User: A phenylalanine on a loop of my target, a bacterial HAD family hydrolase, lies against several side chains of an 81-residue minibinder. How does the rest of the binder meet this site?

Target: MDRLSALPSTLCFDLGSTIWDDRPALELQWGFLVEILASYGIDTSLEQIREMANEVIRSFAPTLTRVIVWQMTGRDEGKYRSIIREMVERMLPILDDPDQFRRLNPLLPGAHETLAELAGRHRLAVISNNFASADRWMEYHGIYDYFEHISMSGAHRLHKPDPRLFIVTLEALGVEAADAAMIGDRLDNDIWPANRLGMTTVRILQGHYAVQQSRYHVDEPDACIDSLPELLQLGRR

Starting binder: METLIEKLERIQREAFGDEELAKEFFKEVLEYVKENKDSFSEEDKELAKDMVYEQLADIIEAFIVDKELVNIMVEVYKILS

Modelled complex:
Amino acid sequence: MDRLSALPSTLCFDLGSTIWDDRPALELQWGFLVEILASYGIDTSLEQIREMANEVIRSFAPTLTRVIVWQMTGRDEGKYRSIIREMVERMLPILDDPDQFRRLNPLLPGAHETLAELAGRHRLAVISNNFASADRWMEYHGIYDYFEHISMSGAHRLHKPDPRLFIVTLEALGVEAADAAMIGDRLDNDIWPANRLGMTTVRILQGHYAVQQSRYHVDEPDACIDSLPELLQLGRR
Amino acid sequence: METLIEKLERIQREAFGDEELAKEFFKEVLEYVKENKDSFSEEDKELAKDMVYEQLADIIEAFIVDKELVNIMVEVYKILS
């Protein structure tokens, strides 16, 4: 439940499942996985893949789709490697489509309008486990200019949940952790490290990681929201 | 001199996530495999192909990827095939 009466002056955001919807891209890959697994005699469905994904996510496993493939092949290394190769081959032609990112990673509803309003009242930053070039896709979505600073893990060679990615971001902004918030979907990558540093934490219940459940007080967020527009209500009296 | 496998391991360790650096390293790998493909054992070629595809799988899952990097990696894979 929401424990906040106001947001601090600086807001740091994750990207996937926080600002844009990465479910269509992931579920496209899972659709190919269903077909590929069938060719190995493993009968499944997209719904069953989603259920296994929930179990993997609740276990805080280090990866999602790779763990699903590993488990569904019965930990058979040869099948695992062949299936990963086949998934890559199915995806390569899709990457040639210049518009694929927009179709497969659209902005979450209300994201653009919410960021525009927040930028008028707060300093905005990104903290994302992503490739160094991901800011190109922020430009593509028309949201790049709202952010004063962008910390991509690939550019820093630091990855969430390592708190050093958060620290370098706060230092670049010249703000104390107590004057900043982290908004993200994952308890392990976003909430836990920000809590450790004394940042305000807001969990957004979007995407596949919404099924994660807090196991200890150290990964409990200060507030939970279902959508970005709800951030505007936290700052209103 | 680094073997093919050692070159690929170094990329994963030092350049993964940094597309510009990864492109530099994979361009070197591409030249290396073009010049030496007939001298690799089948075992090394299969292992290298698996390593390239593991790295491609990580990149593709994100959908946020430099097309030049992906094309270089696919070309390395094709030469080793």
């Amino acid at each position: 439940m929401d424990r906040l009466s106001a947001l601090p002056s600086t807001l740091c955001f994750d990207l996937g499942s926080t600002i844009w919807d990465d479910r269509p891209a992931l579920e496209l890959q899972w659709g190919f996985l269903v077909e590929i697994l069938a060719s190995y005699g493993i009968d499944t469905s997209l719904e069953q893949i989603r259920e296994m994904a929930n179990e993997v996510i609740r276990s805080f496993a280090p990866t999602l789709t790779r763990v699903i493939v590993w488990q569904m092949t019965g930990r058979d290394e040869g099948k695992y490697r062949s299936i990963i190769r086949e998934m890559v081959e199915r995806m390569l032609p899709i990457l040639d489509d210049p518009d694929q990112f927009r179709r497969l990673n659209p902005l979450l509803p209300g994201a653009h309008e919410t960021l525009a309003e927040l930028a008028g009242r707060h300093r905005l930053a990104v903290i994302s486990n992503n490739f160094a070039s991901a800011d190109r896709w922020m430009e593509y979505h028309g949201i790049y200019d709202y952010f004063e600073h962008i910390s991509m893990s690939g550019a820093h060679r630091l990855h969430k949940p390592d708190p050093r990615l958060f620290i370098v971001t706060l230092e670049a902004l010249g703000v104390e952790a107590a004057d900043a918030a982290m908004i993200g979907d994952r308890l392990d990558n976003d909430i836990w490290p920000a809590n450790r540093l004394g940042m305000t934490t807001v969990r957004i219940l979007q995407g596949h990681y919404a099924v994660q459940q807090s196991r200890y007080h150290v990964d409990e967020p200060d507030a939970c929201i279902d959508s970005l527009p709800e951030l505007l209500q936290l700052g209103r009296r | 001199m680094e073997t093919l496998i050692e070159k690929l391991e170094r990329i994963q360790r030092e350049a993964f996530g940094d597309e510009e650096l990864a492109k530099e390293f994979f361009k070197e790998v591409l030249e290396y495999v073009k010049e030496n493909k007939d001298s690799f054992s089948e075992e090394d070629k299969e292992l290298a192909k698996d390593m390239v595809y593991e790295q491609l799988a990580d990149i593709i899952e994100a959908f946020i990827v430099d097309k030049e990097l992906v094309n270089i990696m696919v070309e390395v894979y094709k030469i080793l095939s």

Expert: That residue is the target's Phe131. The binder's third helix runs from there across a hydrophobic patch, including the target's Val88, Met91 and Leu95, and forms salt bridges with target Arg66 and Arg85. All structures here are modeled, and every binding outcome is a prediction computed from them, not a measurement.

User: What does D58W+F63Y+K67F do?

Expert: It ranks far worse than the start. Binder Asp58 had paired with target Arg66, binder Phe63 had rested against target Met91 and Leu95, and binder Lys67 had grazed target Asp96. Lost charges or added bulk could be responsible, but the variant has no reliable pose to distinguish them.

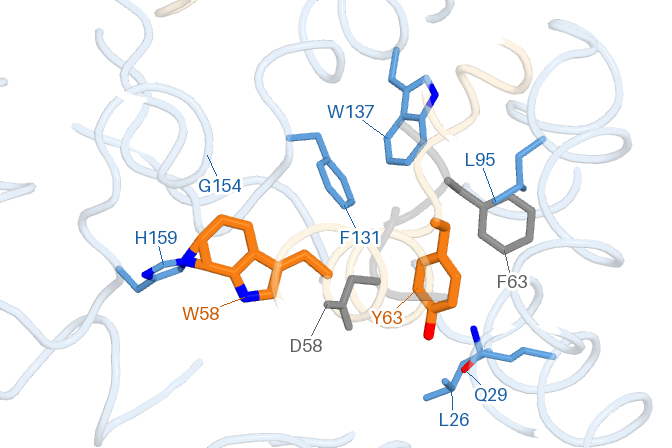
F63Y and D58W, with old side chains in gray, new ones in orange, and target residues including Leu95, Phe131 and Trp137 in blue. Throughout, dashed lines are the polar contacts of just the one model drawn; the text goes by what most predictions agree on, which may be fewer bonds.

User: And R13D+E14Q+E61Q?

Expert: Predicted binding is essentially unchanged, so the start remains the running best. Binder position 14 hydrogen-bonds to target Arg157 through its backbone, which glutamine also does. Binder positions 13 and 61 only brush the target before and after, which may explain why their charges matter little here.

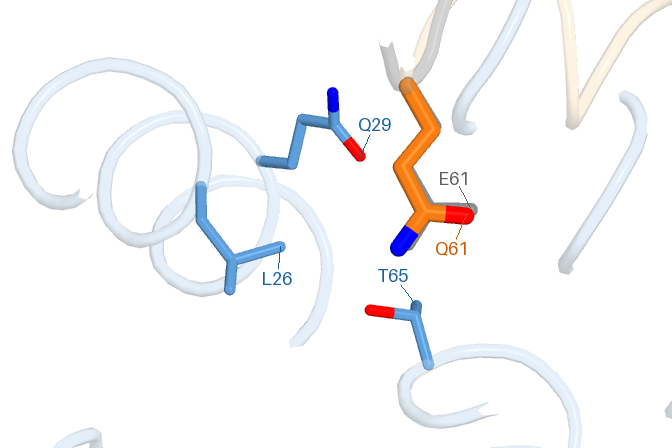
E61Q beside target Leu26, Gln29 and Thr65.

User: What about A57F+A62H?

Expert: This variant is predicted to bind much more tightly and becomes the running best. In the binder's third helix, Ala57 scarcely reached the target, whereas Phe57 lies against target Thr65, Arg66, Ile84, Met87 and Val88. Binder His62 meets target Phe131, as the alanine did. Filling a largely hydrophobic hollow with the phenyl ring is a plausible explanation, though the two substitutions share the result.

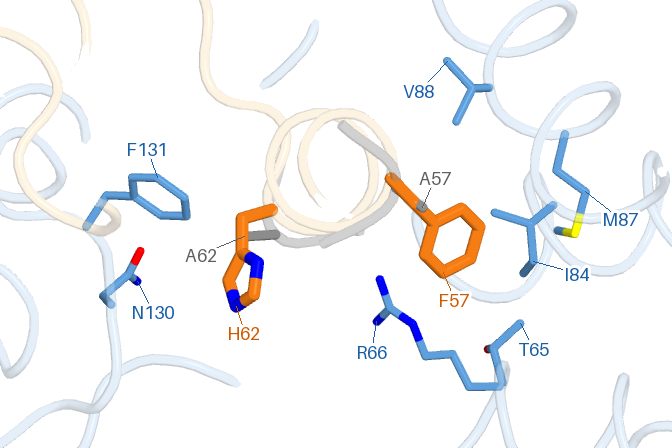
A57F and A62H with target Arg66, Ile84, Met87, Val88 and Phe131.

User: How does E61S+V65T fare on that background?

Expert: Predicted binding is sharply reduced, and both substitutions are dropped. Binder Glu61 had lightly touched target Gln29, Thr65 and Arg66, while Val65, in a binder loop, had leaned on target Trp137. Threonine replaces a methyl with a hydroxyl, which may suit that aromatic neighbor poorly, but no dependable pose supports the idea.

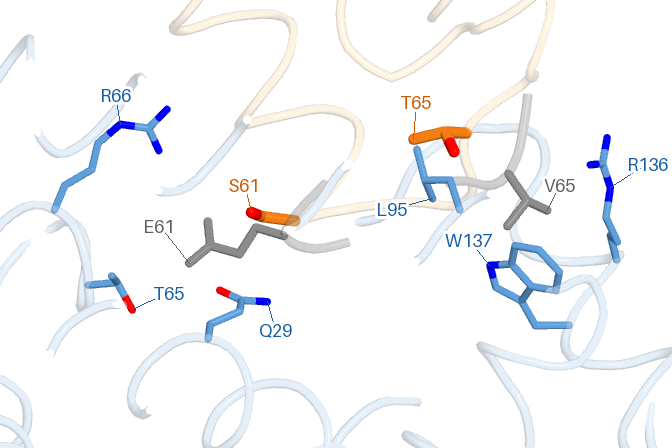
V65T and E61S with target Gln29, Arg66 and Trp137.

User: What happens with E54W+I64V?

Expert: It ranks far worse than the running best. Binder Glu54 had a salt bridge to target Arg66, which tryptophan cannot form, and binder Ile64 had contacted target Phe131 with a longer side chain than valine offers. Either loss could matter, and the variant's placement is uncertain.

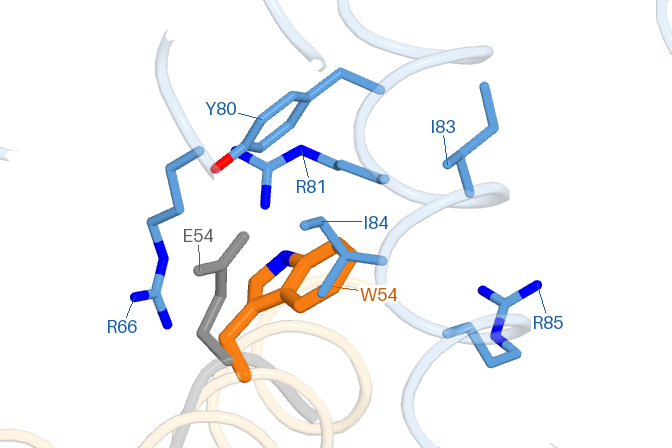
E54W with target Arg66, Tyr80 and Ile84.

User: And F63L alone?

Expert: It ranks about the same and is not kept. Binder Phe63 had nestled among target Ala25, Met91, Ile94, Phe101 and Leu104, while leucine only skims target Ala25, Phe101 and Trp137. Elsewhere, binder Val74 gains contact with target Leu92. The ring seems less important than its packing suggests.

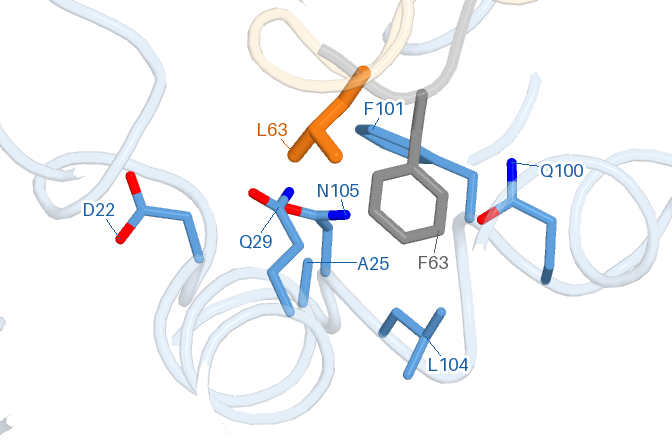
F63L with target Ala25, Phe101 and Leu104.

User: What does I60V do?

Expert: It is predicted to strengthen binding and joins the running best. Binder Val60, in the third helix, touches the same target residues as isoleucine did: Val88, Met91, Leu92 and Leu95. Binder Phe63 also gains contact with target Trp137. The smaller side chain may let the helix settle more comfortably, though its own contacts do not explain the gain.

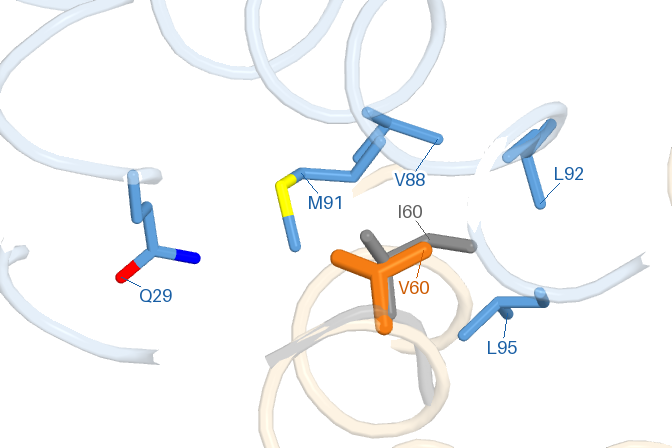
I60V with target Val88, Met91, Leu92 and Leu95.

User: How about V65L+V70L?

Expert: The pair is predicted to bind more weakly, so both valines stay. Binder Leu65 keeps the contact with target Trp137 and adds target Leu95 and Pro98, while binder position 70, in the fourth helix, still meets target Leu92. However, binder Phe63 loses its contact with Trp137. The longer side chains may disturb neighboring packing even as they touch more of the target.

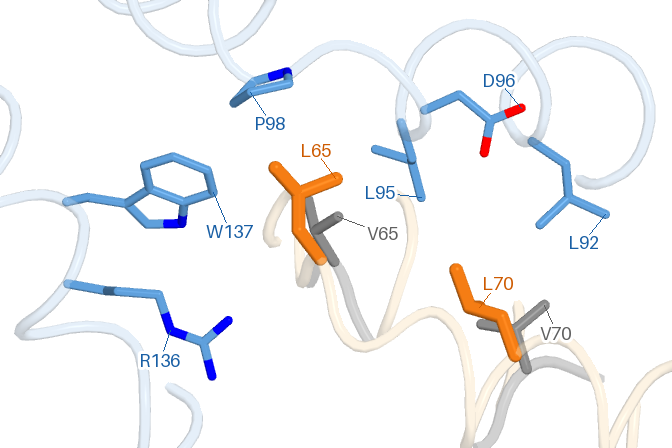
V65L and V70L with target Leu92, Leu95, Pro98 and Trp137.

User: What comes of F63Q?

Expert: Predicted binding is about unchanged, and the running best stands. Binder Gln63 retains the ring's contacts with target Leu95 and Phe101 and gives up the others. It hydrogen-bonds to target Asn105 and, through its backbone, to target Gln100. These polar contacts may offset the lost hydrophobic ones.

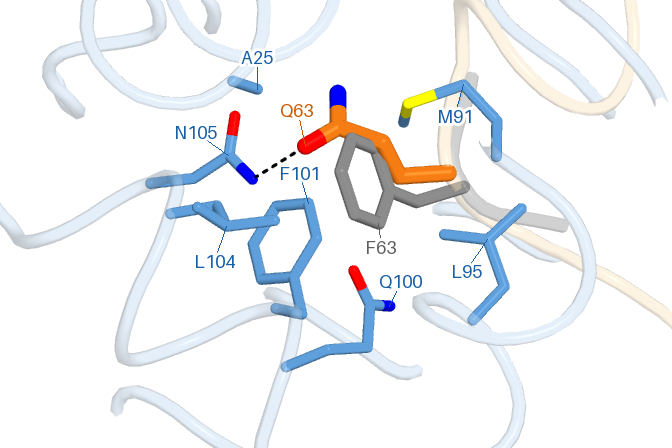
F63Q with target Leu95, Gln100, Phe101 and Asn105.

User: And D50S+F63Q+V74L?

Expert: This ranks better, and all three substitutions are carried forward. Binder Ser50 replaces aspartate's salt bridge to target Arg81 with a hydrogen bond. Binder Gln63 again bonds to target Asn105, and binder Leu74 just reaches target Leu92, where valine had no steady contact. Binder Tyr53 also gains a hydrogen bond to target Glu89. Since F63Q alone is neutral, the gain probably involves one or both of its partners.

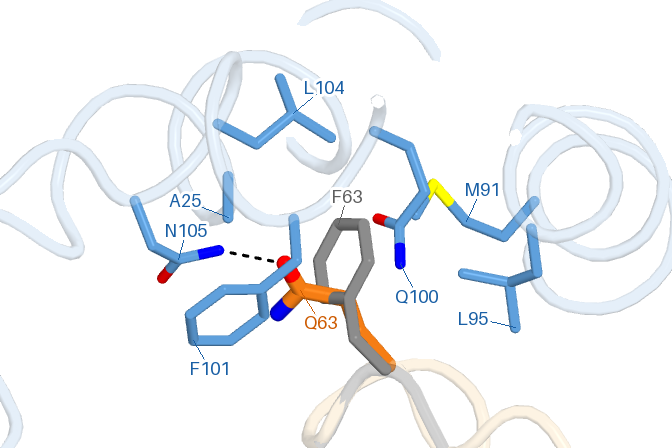
F63Q among target Met91, Leu95, Phe101 and Asn105.

User: What about E42K+L47K+F57A?

Expert: Predicted binding is greatly reduced, and the variant is set aside. Of the ring's contacts, binder Ala57 keeps only target Arg66. The pose shifts, separating binder Phe16 from target Phe131 and binder Tyr53 from target Arg85. Binder positions 42 and 47 have little or no contact either way, so the missing ring is the likeliest cause, although added positive charge could also hurt near this arginine-rich site.

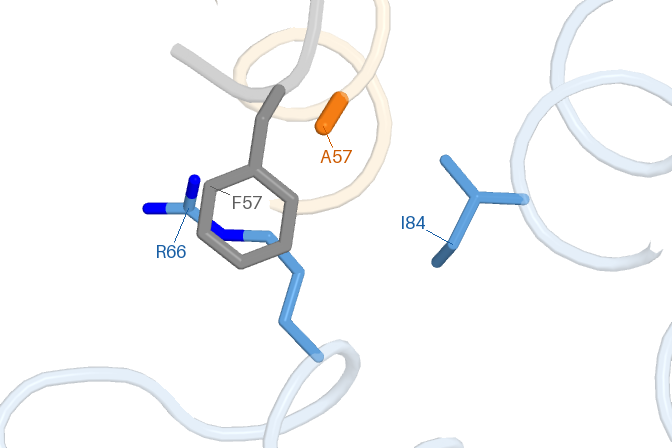
F57A with target Arg66 and Ile84.

User: How does F16L+E54L compare?

Expert: It ranks worse than the running best. Binder Leu16 only grazes target Phe131, where phenylalanine had packed against it. Binder Leu54 lies against target Tyr80 and Ile84 but gives up glutamate's salt bridge to target Arg66 and hydrogen bond to Tyr80. Binder Glu61 loses its bridge to Arg66 too. The new hydrophobic contact apparently cannot repay these combined losses.

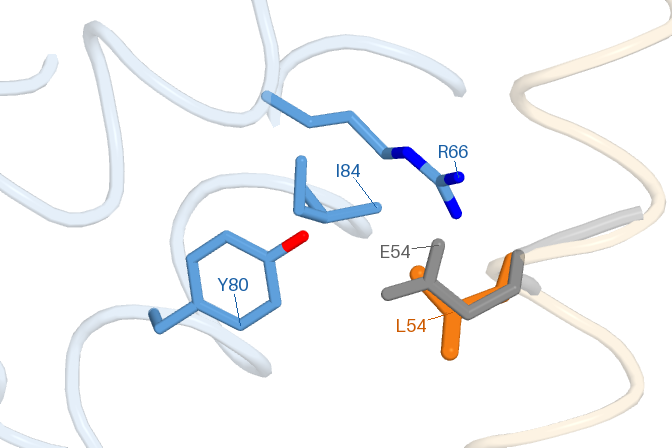
E54L with target Arg66, Tyr80 and Ile84.

User: And L56Y+V65Y?

Expert: These substitutions are predicted to weaken binding severely, and neither is kept. Binder Leu56 had rested on target Val88, and binder Val65 on target Trp137. Tyrosine may be too bulky at either spot, but without a trustworthy pose that remains a guess.

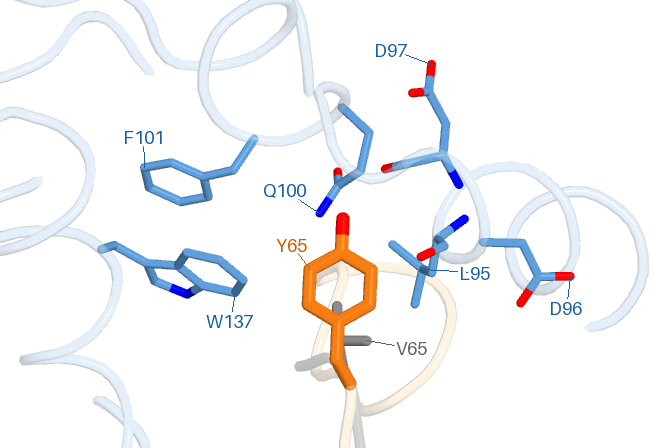
V65Y with target Leu95, Phe101 and Trp137.

User: What does A15N+Y53R+E54R do?

Expert: It ranks far worse than the running best and cannot be placed reliably. Binder Ala15 had only brushed target Arg157, but binder Tyr53 had engaged target Arg85, Val88 and Glu89, and binder Glu54 had paired with target Arg66. The new arginines would face an already positive surface, so repulsion is a reasonable inference.

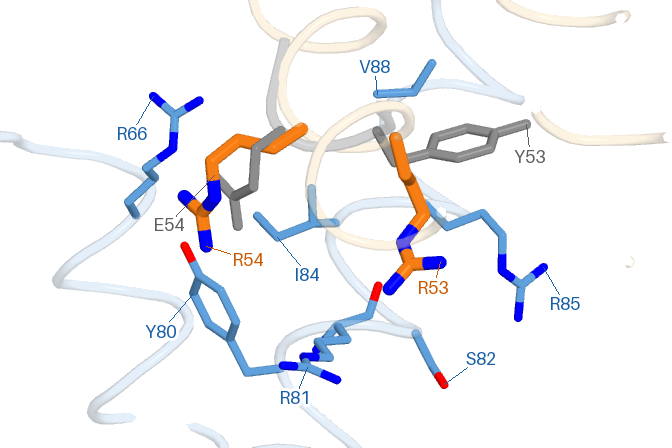
E54R and Y53R with target Arg66, Arg81 and Arg85.

User: What about V60T?

Expert: The variant is predicted to bind far more weakly, so valine stays. Binder Val60 had sat among target Val88, Met91, Leu92 and Leu95. No convincing pose emerges for threonine, but its size is nearly the same, which points to the cost of burying a hydroxyl among nonpolar side chains.

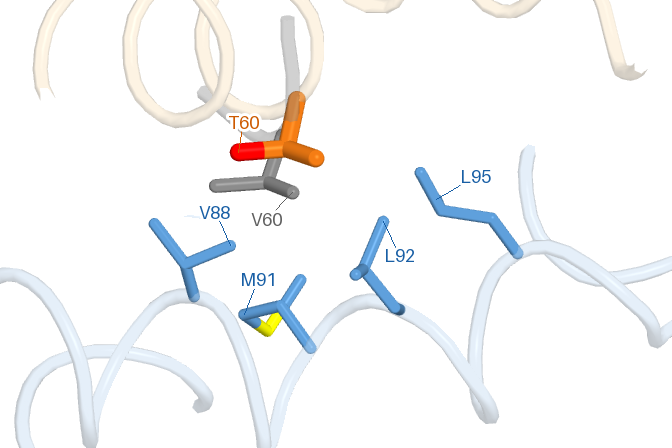
V60T with target Val88, Met91, Leu92 and Leu95.

User: How does E19P+V70T fare?

Expert: Predicted binding is much reduced, and the pair is dropped. In the binder's second helix, Glu19 had touched target Phe131 and hydrogen-bonded to target Ser133, while binder Val70 had met target Leu92. Neither replacement holds a steady contact, and binder Phe16, Ser50 and Tyr53 lose interactions as well. Proline may distort the local backbone, and threonine may be too polar for its leucine neighbor.

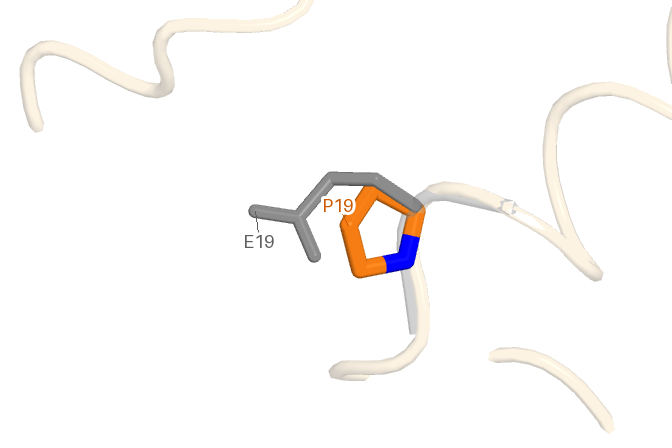
The E19P substitution on the binder.

User: And L56V+F57N+V65M?

Expert: It ranks far worse, leaving the running best in place. Binder Leu56 and Phe57 had covered the area around target Val88, and binder Val65 had met target Trp137. Small, polar asparagine seems a poor replacement for the ring, but with three substitutions and no credible pose, the cause is unresolved.

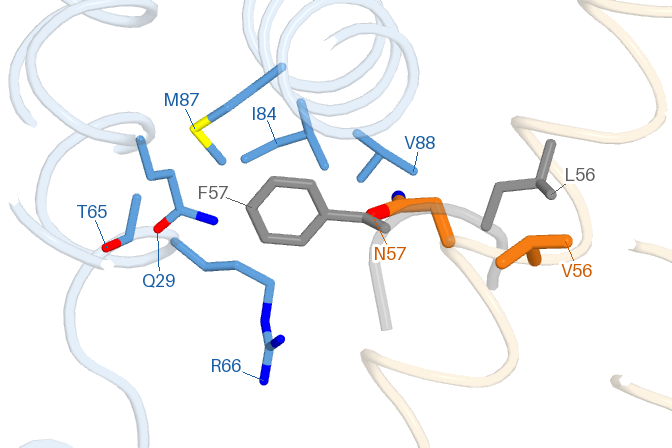
F57N and L56V with target Arg66, Ile84, Met87 and Val88.

User: Which design is best overall, and what does this target want?

Expert: The best carries D50S+A57F+I60V+A62H+F63Q+V74L. It ranks far better than the start, and its interface is predicted with confidence.

Final binder: METLIEKLERIQREAFGDEELAKEFFKEVLEYVKENKDSFSEEDKELAKSMVYEQLFDIVEHQIVDKELVNIMLEVYKILS

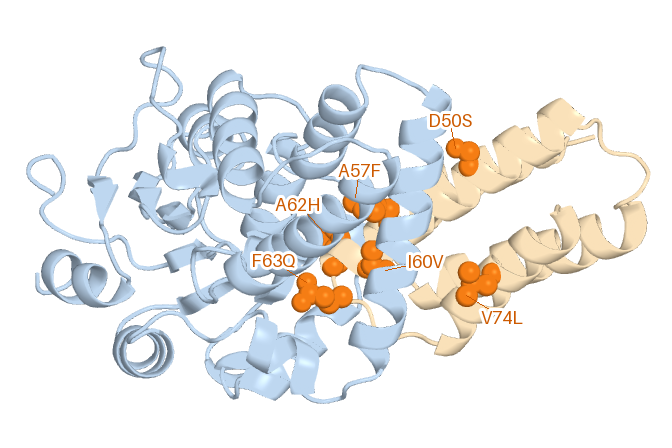
The final complex, with the target in pale blue, the binder in pale orange, and side chains that differ from the start as orange spheres.

The predictions favor a hydrophobic center on the binder's third helix: Phe57 against target Ile84, Met87 and Val88, binder Leu56 beside it, and a compact, nonpolar valine at binder position 60. Next to that center, they favor acidic binder residues at 54, 58 and 61 facing target Arg66, with binder Tyr53 reaching target Glu89.

Target Phe131 is surrounded in the best model by binder Phe16, Glu19, Ile59, His62 and Ile64, while binder Val65 and Val70 cover target Trp137 and Leu92. Binder position 63 is more forgiving, accepting phenylalanine, leucine or glutamine.

The clearest thing to avoid is a polar side chain at binder position 60. Less directly, because these substitutions come in combinations, the predictions also disfavor removing the binder's ring at 57, replacing its Glu54, adding positive charge opposite the target's arginines, and making binder positions 65 and 70 larger or more polar.